A surface that mixes hydrophobic strand residues with lysines, arginines and glutamates poses two problems at once: a binder must cover the nonpolar patches while accommodating charges of both signs. Here that surface belongs to a DUF6795 domain-containing protein from Endozoicomonadaceae, and its partner is a helical minibinder of 91 residues. All structures and binding effects are computed rather than measured, and may be mistaken.

Target sequence: MTKALALKFYILSISLFFSLQGNAMSILDAGKACVASELKVTITQNGAPIKDAKITRKVVWENVGDKDDATTTSATGEFSLPALYMRSVTRSVLPLEFVAKTLVQVEVDGEQHRLFYAIKRSEEENNEFGGEPGILTCELNNEEELKEFGATLIKTRCTWNK

Starting binder: DEEVEDLLDEVEIVLRLLDLYMREFKTSRNSSPRRDASREIKKLARRLIIVAFELLPAMKKVESEEALEKLEEKYRKIKRKMREVKEVMKE

Structure prediction before any mutation:
């Protein structure tokens, strides 16, 4: 019995296992998932745009890891953040429930103010916004409320722009 | 504390979503929407259990009596909601 033949069999078996898991193309790519959707926001305070303010988005993909991004508001109080993607080898081979939690904050005068907190329960883009594009208007003087966005709920100072 | 506030928000979201899907399950006359609602209720119930396990350590670490009272209230709401889910899904 040659050891080279046994090694070739092990390599072939491992390759077949990964290739023949009956995975759809999305599952073979699914080490990569959308953990936070594209976001476009206008921020005001007492109706006046908040310009040149630091924005942070903190995303926790439960049982996988964290990913953060950041931007600044424009002269008109606007900002955008792209859809965020993460990879997980564990999720490509195990049927774990998808949960990604997002907190978006703005820094004003050295203090952090939450804009919204959302839970994404599927990899589908815009799932945390109930399937609608994340186009929001946020007034900092509004209190955070639990608001319905389609079939989901968001804790937010913001309103969805239709 | 940011972690505690996020946890309280997650609990509230899950509890409210459970109410929405349980209403859909109870009022739906067609098998497909009822089956979809049942699937969501099961997912949210599992989530509620996970969050409940996260609440217990948070309650031991919080220093504020006000924050502890909020956490204890959410925990009681979780227990009550789990009984409701069990009743709704006994079919």
């Amino acid at each position: 019995m040659t050891k080279a033949l046994a090694l070739k069999f092990y390599i072939l078996s491992i390759s077949l296992f990964f290739s023949l898991q009956g995975n759809a193309m999305s599952i073979l790519d699914a080490g990569k998932a959308c953990v936070a959707s594209e976001l476009k926001v206008t921020i005001t305070q007492n109706g006046a745009p908040i310009k040149d303010a630091k924005i942070t988005r903190k995303v926790v993909w439960e049982n996988v890891g964290d990913k953060d991004d950041a931007t600044t508001t424009s002269a008109t109080g606007e900002f955008s953040l792209p859809a965020l993607y993460m990879r997980s080898v564990t999720r490509s081979v195990l049927p774990l429930e998808f949960v990604a939690k997002t907190l978006v904050q703005v820094e004003v005068d050295g203090e952090q103010h939450r804009l919204f907190y959302a839970i994404k329960r599927s990899e589908e883009e815009n799932n945390e916004f109930g399937g609608e594009p994340g186009i929001l208007t946020c007034e900092l003087n509004n209190e955070e409320e639990l608001k319905e966005f389609g079939a989901t709920l968001i804790k937010t100072r913001c309103t969805w722009n239709k | 504390d940011e972690e505690v506030e996020d946890l309280l928000d997650e609990v509230e979201i899950v509890l409210r979503l459970l109410d929405l899907y349980m209403r859909e399950f109870k009022t739906s006359r067609n098998s497909s929407p009822r089956r979809d609602a049942s699937r969501e209720i099961k997912k949210l119930a599992r989530r509620l259990i996970i969050v409940a396990f996260e609440l217990l350590p948070a309650m031991k670490k919080v220093e504020s009596e006000e924050a502890l009272e909020k956490l204890e209230e959410k925990y009681r709401k979780i227990k009550r909601k789990m009984r409701e889910v069990k009743e709704v899904m006994k079919e």

Each candidate makes one or two replacements in the best design so far.

## Candidate 1

Glutamate 10 to phenylalanine is paired with lysine 43 to arginine. In helix 1, Glu10 forms a salt bridge with target Lys101 and rests against Ile119; in helix 2, Lys43 grazes target Glu97. The predicted interface is about as stable as before, and neither replacement is kept. Phe10 contacts target Val99, Lys101, Tyr117 and Ile119, so added packing may offset the lost salt bridge. Arg43 remains peripheral.

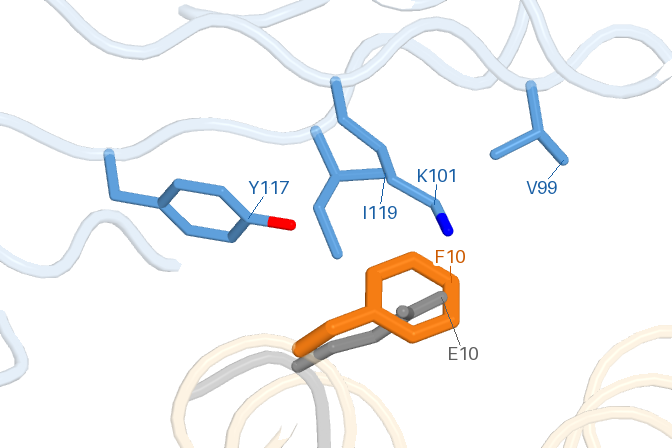
Glutamate 10 (gray) to phenylalanine (orange), with target Val99, Lys101, Tyr117 and Ile119 (blue). The close-ups each come from a single predicted structure, whose polar contacts are dashed; the text counts only contacts that most of the models share.

## Candidate 2

Glutamate 2 to serine shortens a residue early in helix 1 that brushes target Lys58 and Gln105. In short, the prediction is no change in binding. Ser2 has no lasting partner, suggesting that those glancing contacts contribute little.

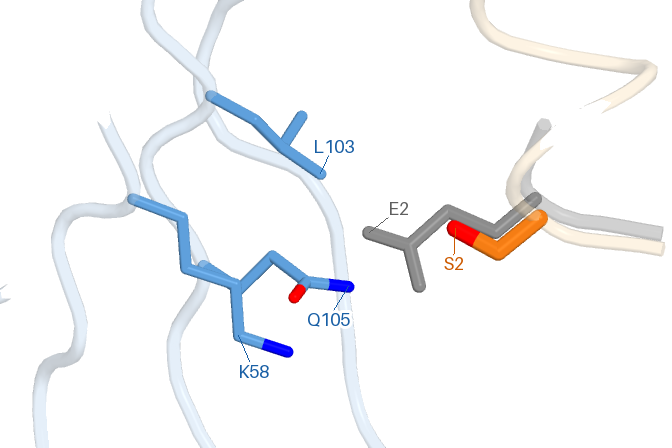
Glutamate 2 to serine, with target Lys58, Leu103 and Gln105.

## Candidate 3

Glutamate 5 to alanine accompanies glutamate 54 to glutamine. Glu5 pairs with target Arg114 near Glu144, while Glu54 lies near target Glu62. This variant is predicted to bind more weakly than the best design so far. Gln54 hydrogen-bonds to Glu62, but Ala5 loses contact. Leaving Arg114 altogether may be costly, although neither replacement is tested alone.

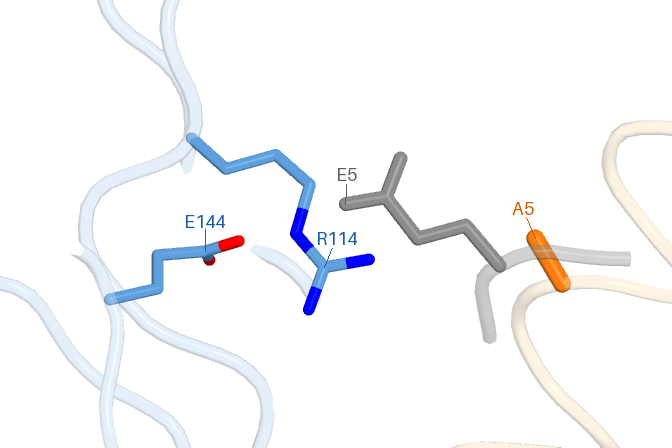
Glutamate 5 to alanine, with target Arg114 and Glu144.

## Candidate 4

Isoleucine 13 to tyrosine alters a helix 1 residue nestled against target Tyr117, Ile119 and Leu146. The modelled mutant looks like a large step backward. It cannot be placed reliably on the target, so its contacts are unknown; the ring is probably too bulky for the space isoleucine fills.

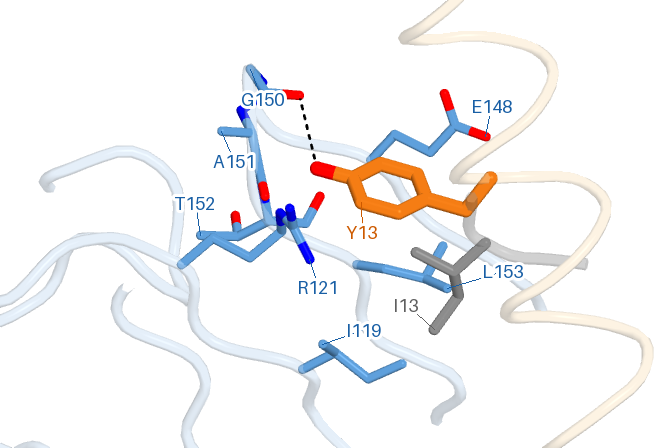
Isoleucine 13 to tyrosine, with target residues including Ile119, Arg121 and Leu153.

## Candidate 5

Glutamate 2 to lysine reverses the charge beside target Lys58 and Gln105. The resulting interface is predicted to be less stable. Lys2 only skims target Gln105 and Gln112. Since serine is tolerated, positive charge near the target's basic residues is a likelier cause than loss of the acid.

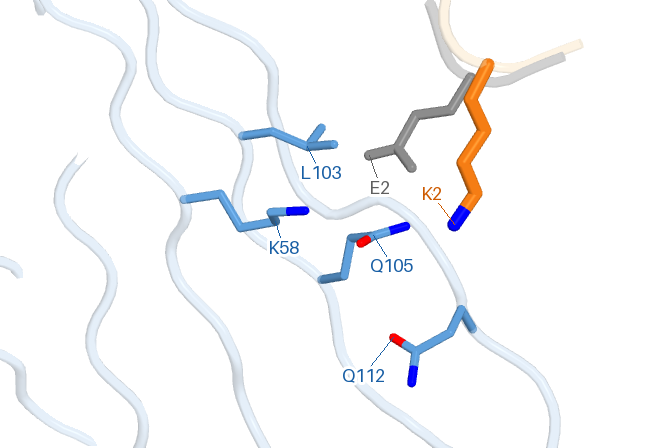
Glutamate 2 to lysine, with target Lys58, Leu103, Gln105 and Gln112.

## Candidate 6

Glutamate 5 to aspartate and aspartate 6 to glutamine change two salt-bridge partners of target Arg114. Glu5 also lies near target Glu144, and Asp6 against target Tyr117. Briefly, better binding is expected, and both replacements are carried forward.

Gln6 retains the Tyr117 contact, Asp5 just reaches Arg114, and binder Glu2 takes up a salt bridge with that arginine. Binder Leu17 loses contact with target Thr152. Thinning the acidic cluster may ease repulsion while keeping Arg114 paired, but the two contributions cannot be separated.

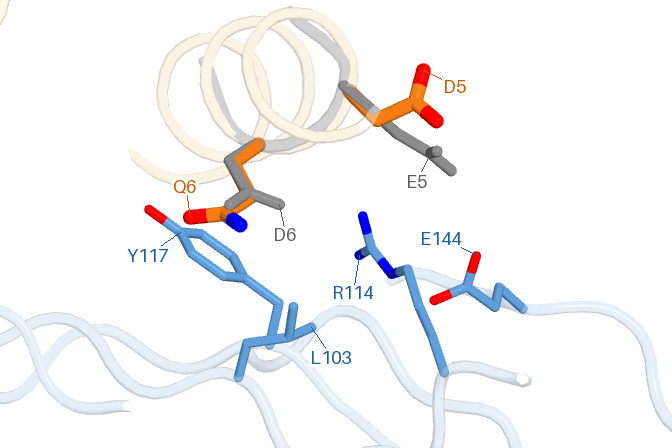
Glutamate 5 to aspartate and aspartate 6 to glutamine, with target Leu103, Arg114, Tyr117 and Glu144.

## Candidate 7

Leucine 17 to tyrosine enlarges a helix 1 residue lying against target Leu153. The variant is a stronger predicted binder and becomes the best design so far. Tyr17 contacts target Thr152 and Leu153 and hydrogen-bonds to the Leu153 backbone. A broad ring with a hydroxyl plausibly suits this exposed strand, outweighing the lost contact between binder Ile13 and target Leu146.

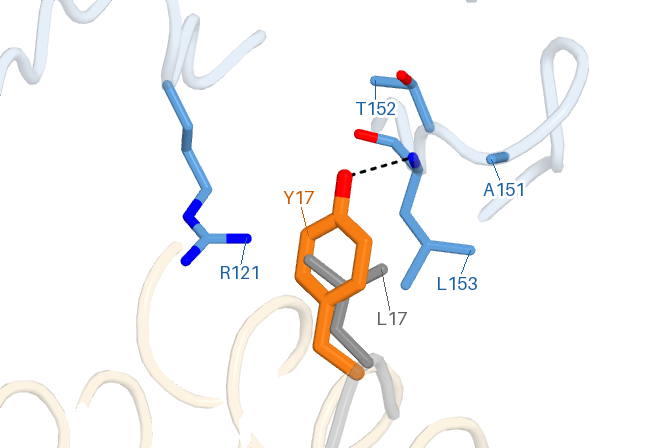
Leucine 17 to tyrosine, with target Arg121, Ala151, Thr152 and Leu153.

## Candidate 8

Glutamate 10 to glutamine neutralizes the partner of target Lys101, which also touches target Ile119 and sits near Glu62. The computed result looks like a draw, and glutamate stays. However, the binder adopts a different pose with Gln10 out of contact, so the tie does not show that the original interface tolerates glutamine.

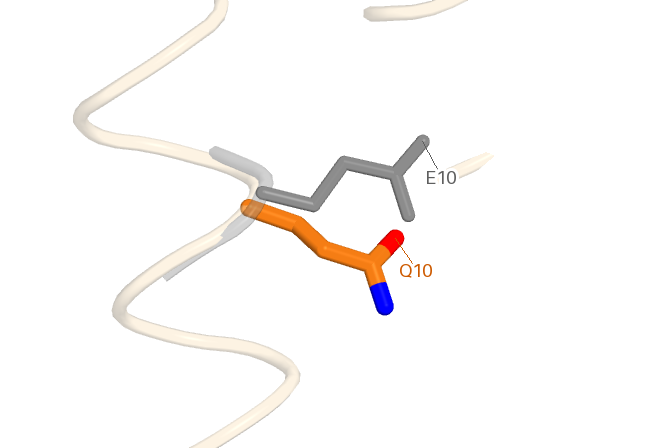
Glutamate 10 to glutamine, with the previous binder superimposed on the new pose.

## Candidate 9

Isoleucine 49 to threonine changes a helix 2 residue with no persistent target contact. The modelled interface is more stable, and the replacement is retained. Thr49 is also out of contact, and the only new feature is binder Glu54 approaching the like-charged target Glu62. The contacts do not explain the gain.

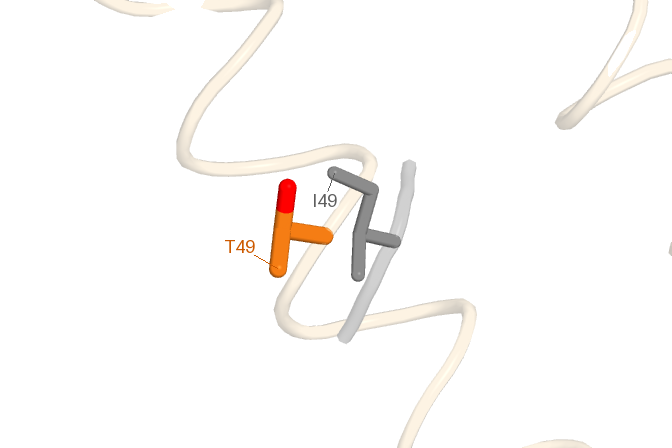
Isoleucine 49 to threonine, with no target residue close enough to draw.

## Candidate 10

Aspartate 5 to arginine is combined with arginine 16 to lysine. Asp5 grazes target Arg114, and Arg16 lies across target Leu146 and Leu153. In brief, binding is predicted not to change. Arg5 pairs with target Glu144 but approaches target Arg114 and Arg157, so attraction and repulsion may cancel. Lys16 keeps both leucine contacts, presumably through its aliphatic stem.

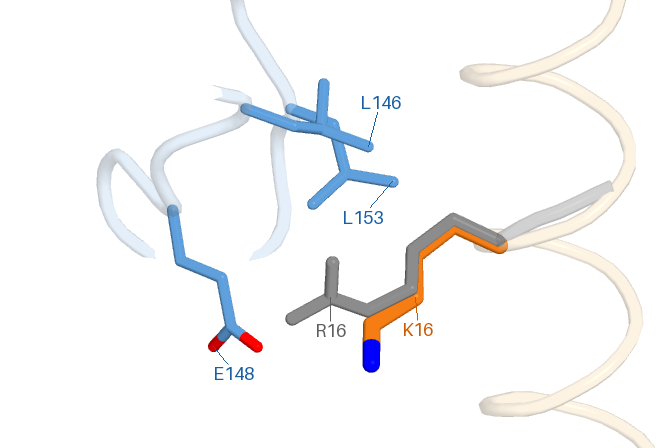
Arginine 16 to lysine, with target Leu146, Glu148 and Leu153.

## Candidate 11

Glutamate 10 to leucine puts a hydrocarbon in place of the acid that meets target Lys101 and Ile119. This variant is predicted to bind far more weakly than the best design so far. The pose changes and Leu10 finds no steady partner. Charge loss alone seems insufficient to explain this, given the ties with phenylalanine and glutamine; leucine may lack both the ring's packing and the amide's polarity.

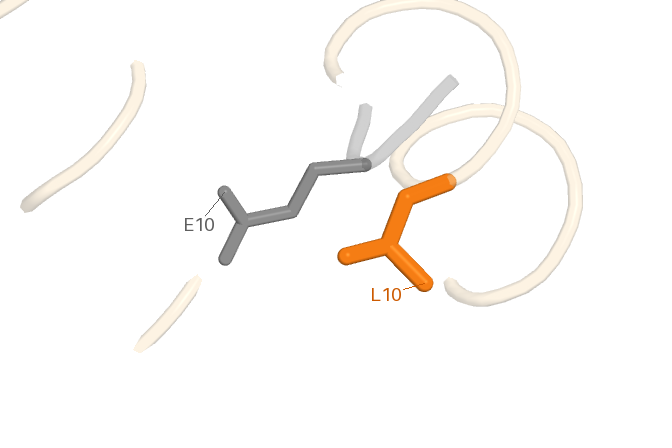
Glutamate 10 to leucine, with the previous binder overlaid on the new pose.

## Candidate 12

Aspartate 5 to arginine now appears alone, at the fringe of target Arg114. In the model it looks like an even trade and is not kept. Arg5 again bridges to target Glu144 while lying against Arg114 and near Arg157, consistent with opposing charge effects.

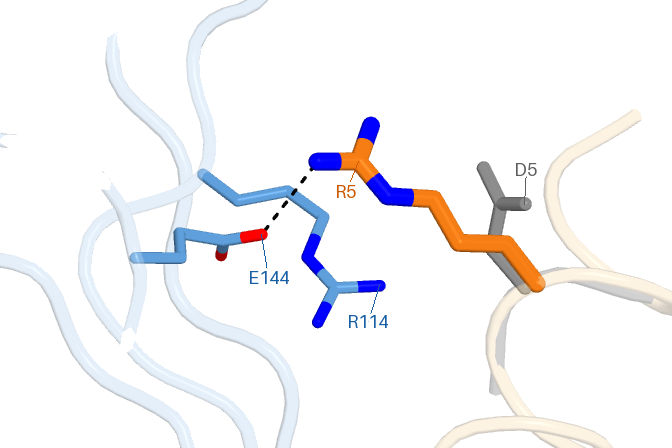
Aspartate 5 to arginine, with target Arg114 and Glu144.

## Candidate 13

Glutamate 10 to glutamine is joined by leucine 20 to arginine. Glu10 pairs with target Lys101, and Leu20, further along helix 1, touches target Leu153. The computed interface is less stable. The binder shifts pose, and neither new residue holds a contact. Since glutamine alone ties, giving up both anchors may be the cause.

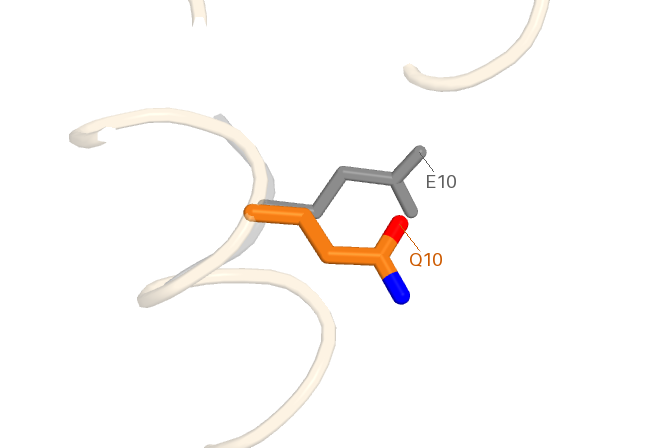
Glutamate 10 to glutamine, with the previous binder laid over the new pose.

## Candidate 14

Glutamine 6 to serine and leucine 20 to arginine alter contacts with target Tyr117 and Leu153, respectively. The expected effect, in short, is no change in binding. Ser6 still meets Tyr117, while Arg20 pairs with target Glu148 and hydrogen-bonds to the backbone of target Ala151. These polar contacts may simply compensate for the leucine's packing.

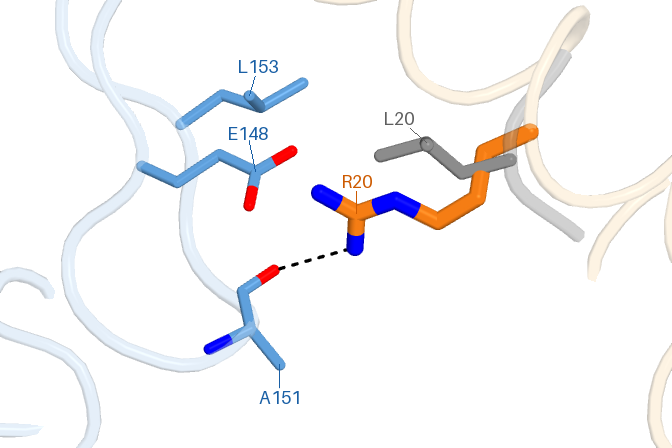
Leucine 20 to arginine, with target Glu148, Ala151 and Leu153.

## Candidate 15

Glutamate 10 to glutamine and arginine 47 to glutamine neutralize the partners of target Lys101 and Glu62, respectively. Arg47, in helix 2, also touches target Val99 and lies near Lys101. The variant is a weaker predicted binder than the best design so far. Both glutamines are disengaged in an altered pose, suggesting that this region needs at least one of its salt bridges.

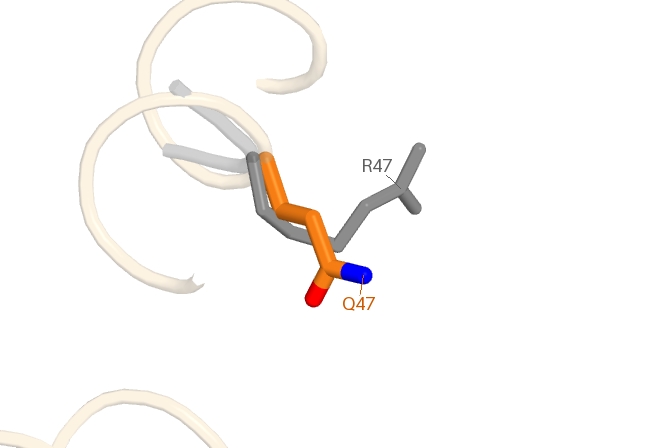
Arginine 47 to glutamine, with the previous binder superimposed on the new pose.

## Candidate 16

Arginine 47 to glutamine comes with lysine 77 to glutamine. Arg47 engages target Glu62 and Val99, whereas Lys77, in helix 3, has no stable target contact. The mutant looks neutral in the prediction. Gln47 keeps Val99, and Gln77 remains uninvolved. Binder Arg46 and Lys43 now engage target Glu97, and binder Tyr17 reaches target Arg121, perhaps compensating for the lost bridge.

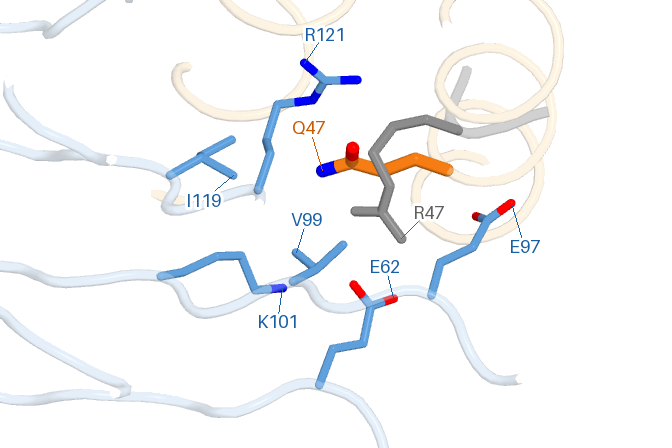
Arginine 47 to glutamine, with target residues including Glu62, Glu97, Val99 and Arg121.

## Candidate 17

Arginine 47 to glutamine alone removes the charge facing target Glu62. The interface is predicted to be as stable as before, and arginine stays. The same contacts with target Glu97 and Arg121 appear, so that rearrangement does not require the replacement at binder position 77.

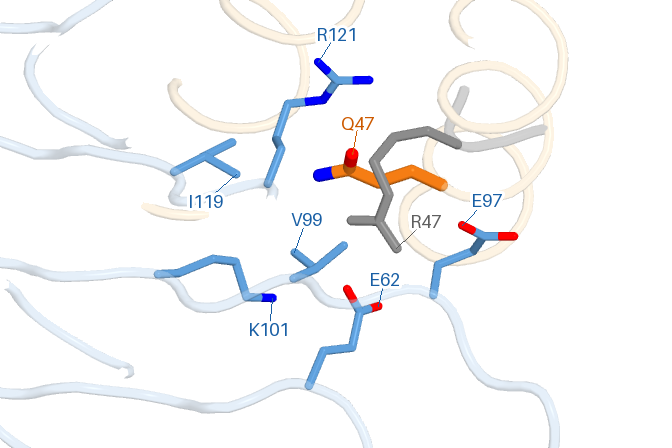
Arginine 47 to glutamine, with target residues including Glu62, Glu97, Val99 and Lys101.

## Candidate 18

Lysine 43 to glutamine and leucine 44 to valine both face target Arg121, which Lys43 brushes and Leu44 packs against. The modelled mutant looks like a step backward. Both new residues scarcely reach Arg121. Valine may be too short to support that side chain, although loss of the lysine could also matter.

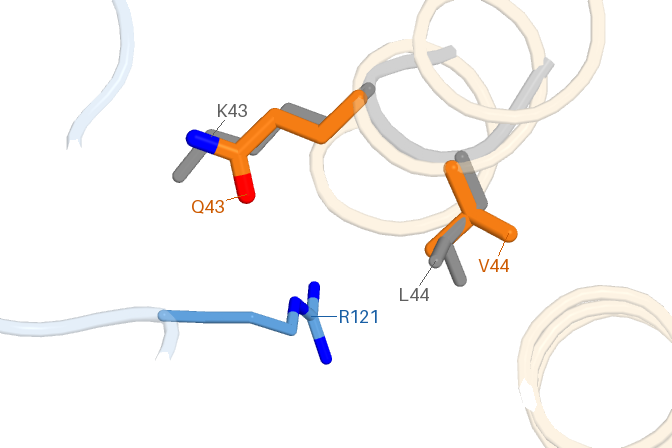
Lysine 43 to glutamine and leucine 44 to valine, with target Arg121.

## The resulting design

The best design overall is candidate 9, which carries glutamate 5 to aspartate, aspartate 6 to glutamine, leucine 17 to tyrosine and isoleucine 49 to threonine. It is predicted to bind far better than the starting design, with a confidently modelled interface.

Final binder: DEEVDQLLDEVEIVLRYLDLYMREFKTSRNSSPRRDASREIKKLARRLTIVAFELLPAMKKVESEEALEKLEEKYRKIKRKMREVKEVMKE

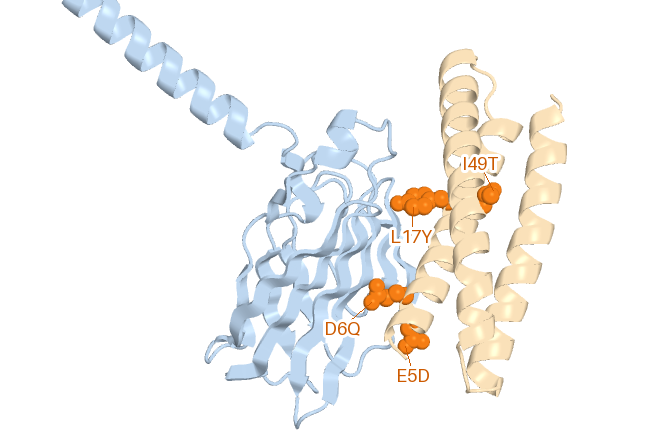
The final complex, with the target pale blue, the binder pale orange and the replaced side chains as orange spheres.

The predictions favor a helix 1 that covers the target's hydrophobic strands. Binder Ile13 fits against target Tyr117, Ile119 and Leu146, a long side chain at 16 spans target Leu146 and Leu153, and tyrosine at 17 adds packing and a backbone hydrogen bond. Position 20 accepts leucine or, with Glu10 present, arginine.

Around this core, they favor complementary charges: binder Glu2, Asp9 and Glu12 toward target Arg114 and Lys155, Glu10 toward target Lys101, and Glu40, backed by Leu44, toward target Arg121. Aspartate at binder position 5 together with a neutral polar residue at 6 is preferred, as is threonine at 49, for reasons the contacts leave open.

In the binder, the predictions disfavor tyrosine at 13, lysine at 2, leucine at 10, alanine at 5 combined with glutamine at 54, and shortening 43 and 44 together. They also caution against neutralizing Glu10 while replacing Leu20 or Arg47, since replacements tolerated apart can weaken predicted binding together.